The target is a DUF2203 family protein from a Chloroflexota bacterium.

Target sequence: MDAANETLPEAREILTVLAEHRLELIRLRDRLLELQNGDDAGGGGEALGRRDVAVADEKRLRLRMQGIIDQMQASVARLEELSITLRDIQTGLIDFPALVAGRQICLCWRLGEDQIEWWHELSEGFGGRRRLSELE

Starting nanobody, numbered sequentially along the chain: QVKLEESGGGLVQAGRSLRLSCAASEHLNLSYKLGWFRQAPGKERESVAVIYGNGSSTSYADSVKGRFTISRDNAKKTLYLQMNSLKPEDTAVYYCAAGNLVTLDDPSWGQGTQVTVSS

The structures and all effects on binding are a model's predictions, plausible perhaps, but not measured.

The first step, Y52T in the binder's CDR2, makes predicted binding much weaker. Tyr52 packs against the target's Arg87, whereas the threonine variant cannot be placed on the target with confidence. A short, branched side chain probably cannot replace the broad face that an aromatic ring offers to arginine. The starting design remains the baseline.

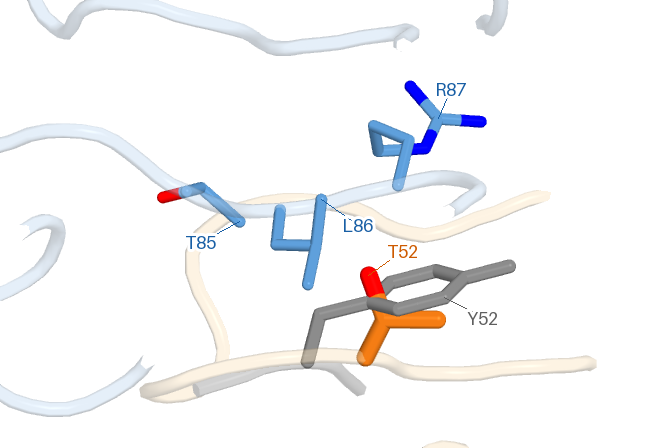
Y52T beside target Thr85, Leu86 and Arg87, with the old side chain gray, the new one orange and target residues blue. The close-ups each come from a single predicted structure, whose polar contacts are dashed; only those that persist from model to model count as bonds in the text.

With L30P in CDR1, the modelled interaction gets stronger, and this variant becomes the baseline. Proline rests against the target's Glu80, as leucine did. Binder Asn54 now also packs against Glu80, and Lys65 reaches the target's Ser123, while Val102 trades target Ile69 for Ile89. Because proline restricts the backbone, the gain may come from a loop shape that seats its neighbours better.

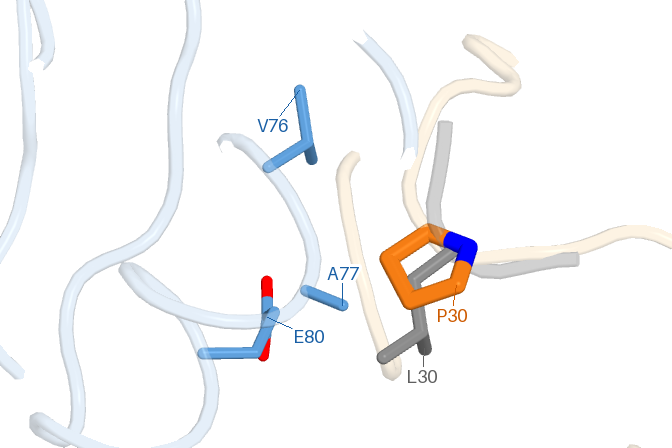
L30P near target Val76, Ala77 and Glu80.

The next step pairs S56G with T58F in CDR2, and predicted binding is stronger again. Gly56 gives up serine's hydrogen bond to the target's Thr85 and only grazes the surface. Thr58 bonded to the backbone of target Leu122, whereas Phe58 bonds through its own backbone to target Arg87. Binder Asn54 adds a backbone hydrogen bond to Glu80, although Val102 loses its new contact. The loop may be settling into a better fit, but neither substitution can be credited alone. Both are carried forward.

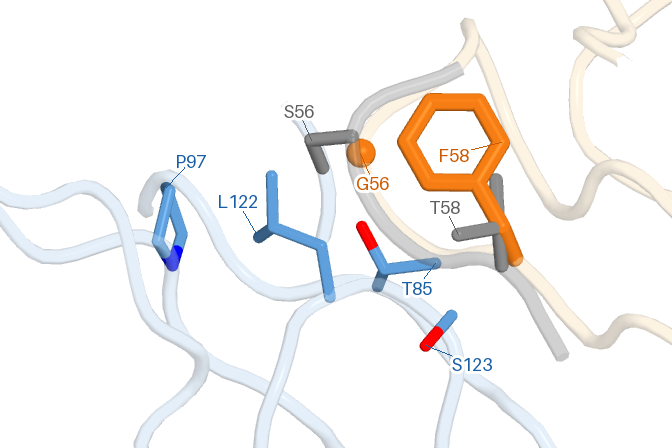
T58F and S56G with target Thr85, Pro97, Leu122 and Ser123.

Y52D leaves the modelled interaction much weaker and is dropped. Aspartate still packs against the target's Arg87 and even forms a salt bridge with it, but the backbone hydrogen bonds from binder Asn54 and Phe58 disappear. As with threonine, the likely problem is the missing ring, for which a complementary charge does not compensate.

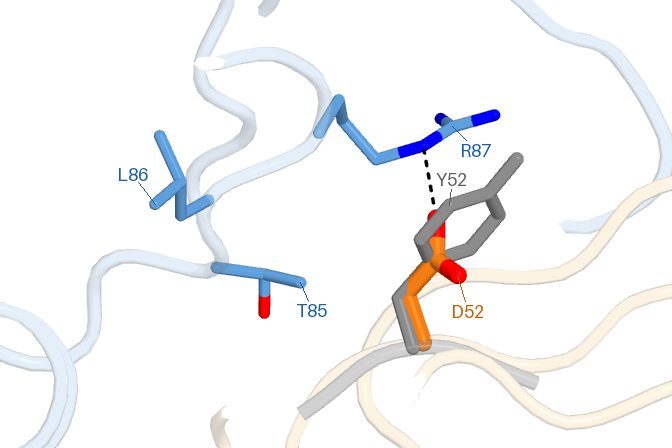
Y52D beside target Thr85, Leu86 and Arg87.

Predicted binding is essentially unchanged by D106E in CDR3. Neither acidic side chain makes a lasting contact with the target, so the extra methylene has little to act on. The baseline keeps Asp106.

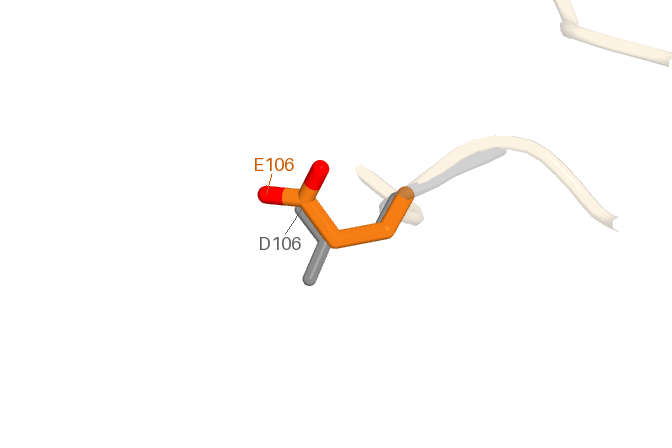
D106E, with no target residue close enough to be drawn.

Back in CDR2, S57V weakens the modelled interaction. Ser57 packs against the target's Thr85 and Asp95 and hydrogen-bonds to its Arg87 and Asp95. Valine packs against Thr85 and target Cys106 but has no hydroxyl to offer, and the backbone bonds from binder Asn54 and Phe58 are lost too. This charged patch appears to suit a small polar residue, and serine stays.

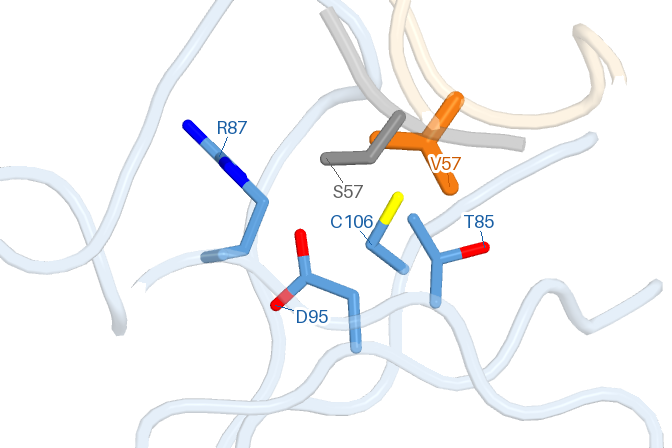
S57V among target Thr85, Arg87, Asp95 and Cys106.

When G53L in CDR2 is combined with V102P in CDR3, predicted binding is far weaker, and neither is kept. Gly53 lies lightly against the target's Glu80 and Thr85, and Val102 packs on its Ile69 and Met72. The variant has no reliable modelled position on the target. Leucine could crowd the interface, or proline could distort CDR3, but the two effects cannot be separated.

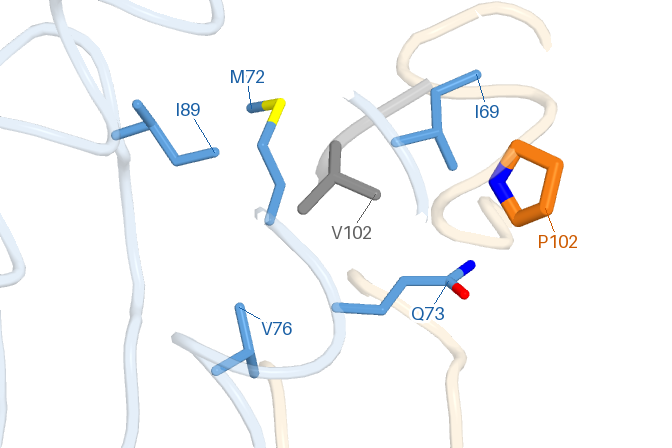
V102P laid onto the earlier design's pose, with target Ile69, Met72, Gln73, Val76 and Ile89.

S57G together with the reversion F58T gives weaker predicted binding than the baseline. Gly57 only brushes the target's Thr85 and Arg87, losing serine's hydrogen bonds. Thr58 keeps the backbone bond to Arg87 and recovers the bond to target Leu122, but binder Asn54 loses its backbone bond to Glu80. The result is consistent with a need for the hydroxyl at 57, although the reversion may contribute. The pair is discarded.

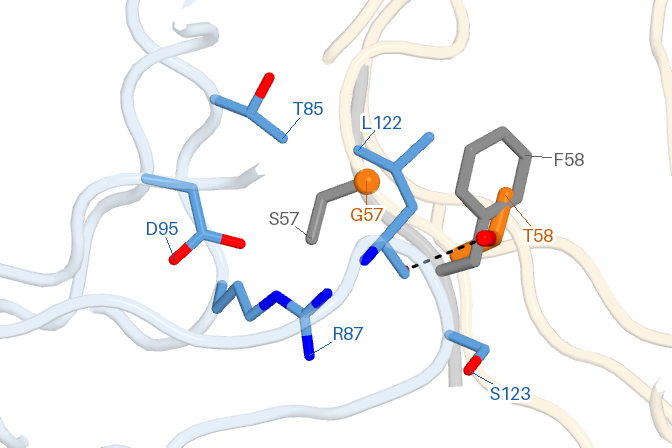
F58T and S57G with target Thr85, Arg87, Asp95, Leu122 and Ser123.

The modelled interaction also weakens with G56H. Glycine skims the target's Thr85 and Cys106, and the much larger histidine skims only Cys106. The contacts explain little here, though glycine may allow a CDR2 turn that other residues adopt less easily. Gly56 remains.

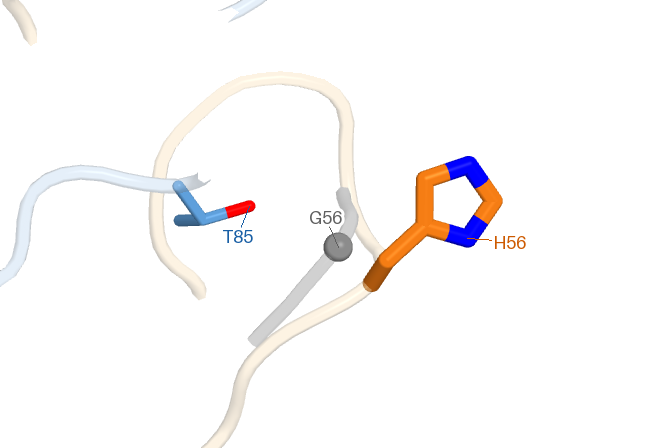
G56H next to target Thr85.

P30K makes predicted binding much weaker. Lysine packs against the target's Glu80 but forms no salt bridge, despite the opposite charges. Binder Asn54 loses both its packing and its backbone bond to that glutamate. Leucine, proline and lysine all touch Glu80, so proline's advantage probably lies in its constrained shape, and it is retained.

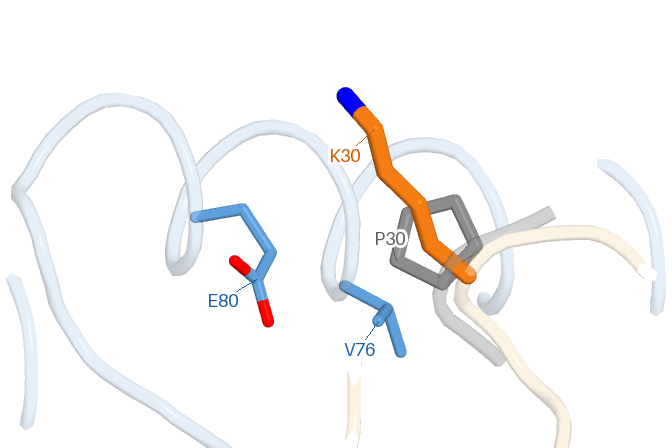
P30K near target Val76 and Glu80.

With V102S alone, the modelled interaction is far weaker. Valine packs against Ile69 and Met72 on a target helix, whereas the serine variant yields no trustworthy arrangement of the complex. A small hydroxyl side chain is presumably a poor partner for this hydrophobic surface. The baseline keeps valine.

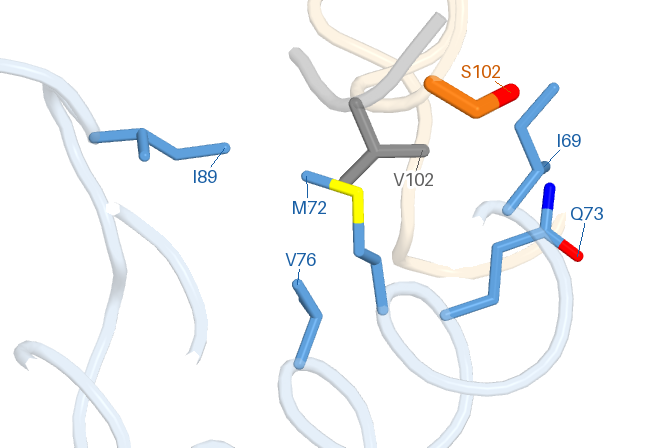
V102S laid onto the earlier design's pose, with target Ile69, Met72, Gln73, Val76 and Ile89.

The double reversion P30L and F58T leaves predicted binding much weaker. Leu30 still meets the target's Glu80, but binder Asn54 no longer packs on it or bonds to it through the backbone. Thr58 exchanges the bond to target Arg87 for one to Leu122. Gly56, the only earlier substitution left, is evidently not enough alone, and Pro30 and Phe58 both stay.

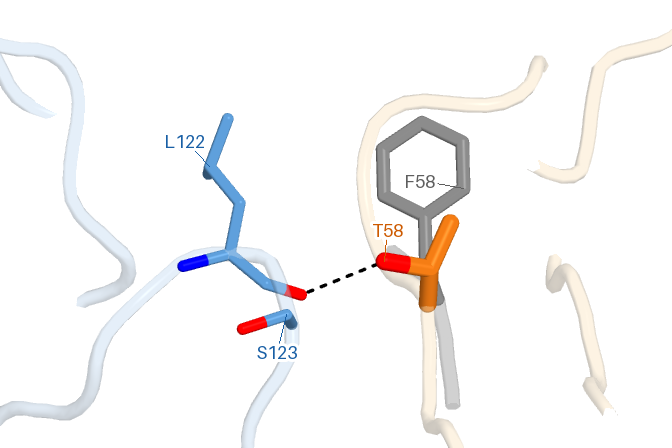
F58T beside target Leu122 and Ser123.

Y52F leaves the modelled interaction about as strong as before. Phenylalanine packs against the target's Arg87 just as tyrosine does. Set beside the threonine and aspartate variants, this suggests that the ring matters and the hydroxyl is dispensable. The baseline continues with tyrosine.

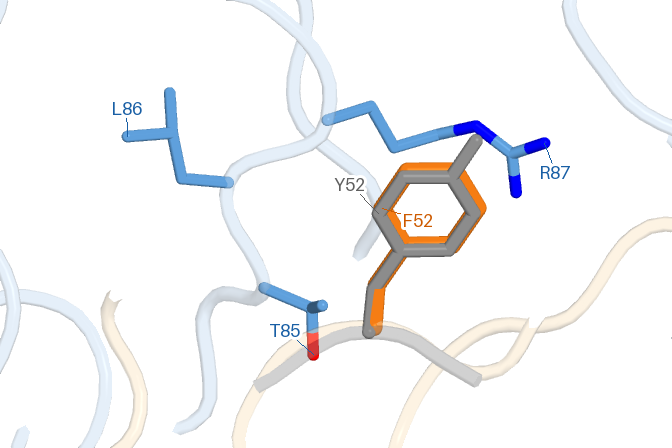
Y52F beside target Thr85, Leu86 and Arg87.

Predicted binding is stronger with L101Q in CDR3, which enters the baseline. Leucine packed against the target's Leu86. Glutamine instead hydrogen-bonds to the backbone of target Arg87 and Ile89 and packs against Ile89. Its amide can satisfy main-chain groups at the edge of a strand, which likely outweighs the lost hydrophobic contact. Binder Ser31 and Val102 also gain packing, on target Val76 and Gln73 respectively, while Lys65 leaves Ser123.

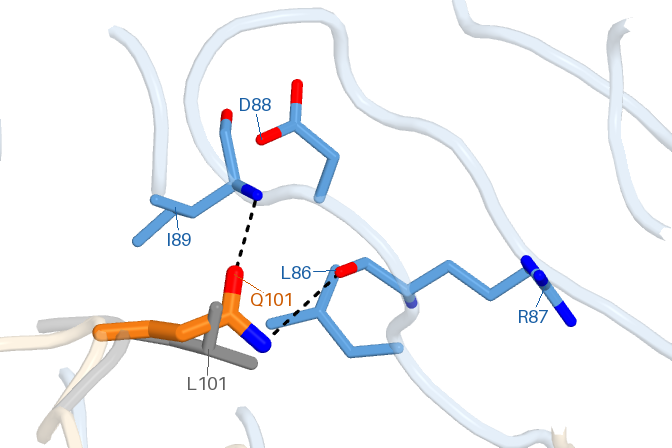
L101Q along target Leu86, Arg87, Asp88 and Ile89.

L104M, further along CDR3, makes no appreciable difference to predicted binding. Leucine packs against Leu25, Ile26 and Arg29 on a target helix, and methionine keeps the first two of these contacts. Either hydrophobic side chain seems to cover the patch adequately, and leucine is kept.

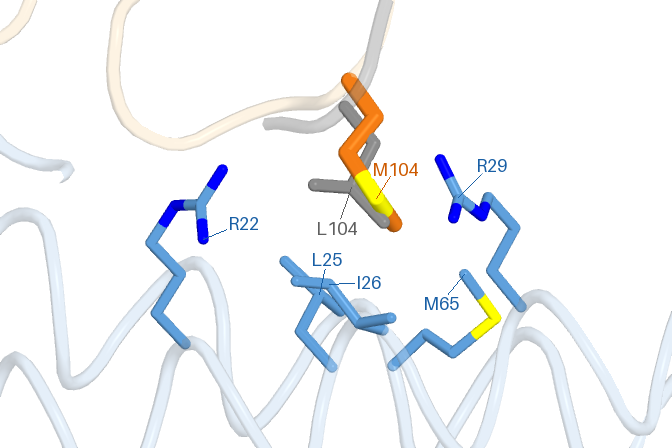
L104M with target Arg22, Leu25, Ile26, Arg29 and Met65.

Combining N54S with the reversion Q101L weakens the modelled interaction. Ser54 retains a hydrogen bond to the target's Glu80 but lacks asparagine's packing and backbone bond. Leu101 returns to target Leu86, giving up the bonds to the target backbone. Since leucine was already less favoured at 101, the cost of N54S itself is uncertain. Neither substitution is adopted.

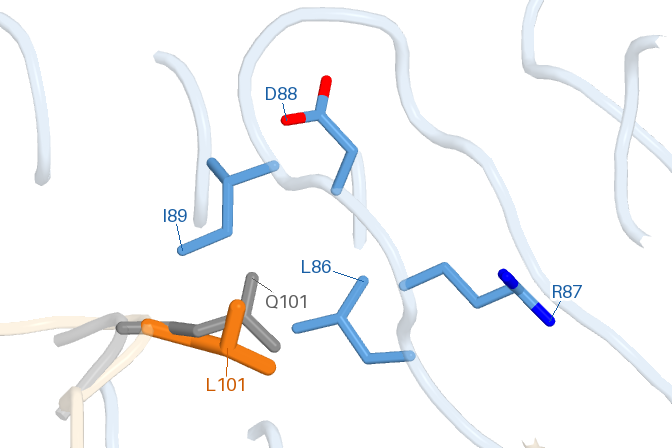
Q101L along target Leu86, Arg87, Asp88 and Ile89.

The best design overall carries L30P, S56G, T58F and L101Q. Its predicted binding is much stronger than that of the starting nanobody, and its interface is modelled with confidence.

Final sequence: QVKLEESGGGLVQAGRSLRLSCAASEHLNPSYKLGWFRQAPGKERESVAVIYGNGGSFSYADSVKGRFTISRDNAKKTLYLQMNSLKPEDTAVYYCAAGNQVTLDDPSWGQGTQVTVSS

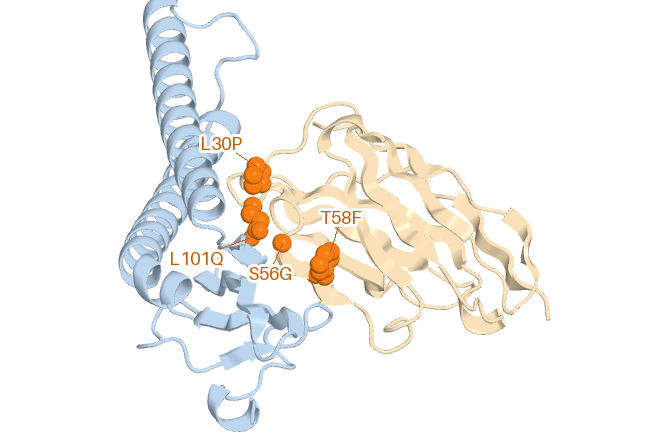
The final complex, with the target pale blue, the binder pale orange and side chains that differ from the start as orange spheres.

Against this target, the predictions favour an aromatic ring at binder position 52 to lie against Arg87, a small hydroxyl at 57 near the target's Thr85 and Asp95, and glutamine at 101 to bond to the target backbone at Arg87 and Ile89. The target's helices call for hydrophobic side chains from CDR3, with valine at 102 against Met72 and Gln73, and leucine or methionine at 104 against Leu25 and Ile26. Proline at 30 appears to support the contacts of binder Asn54 with target Glu80, and Gly56 with Phe58 is the favoured CDR2 pairing. Binder Tyr60 and Lys65 extend the final interface to target Ser123 and Glu124, though neither position is varied.

The predictions argue against small nonaromatic residues at 52, loss of the hydroxyl at 57, histidine at 56 and serine at 102. They also discourage trading shape for charge, since both Asp52 beside the target's Arg87 and Lys30 beside its Glu80 make the modelled interaction much weaker.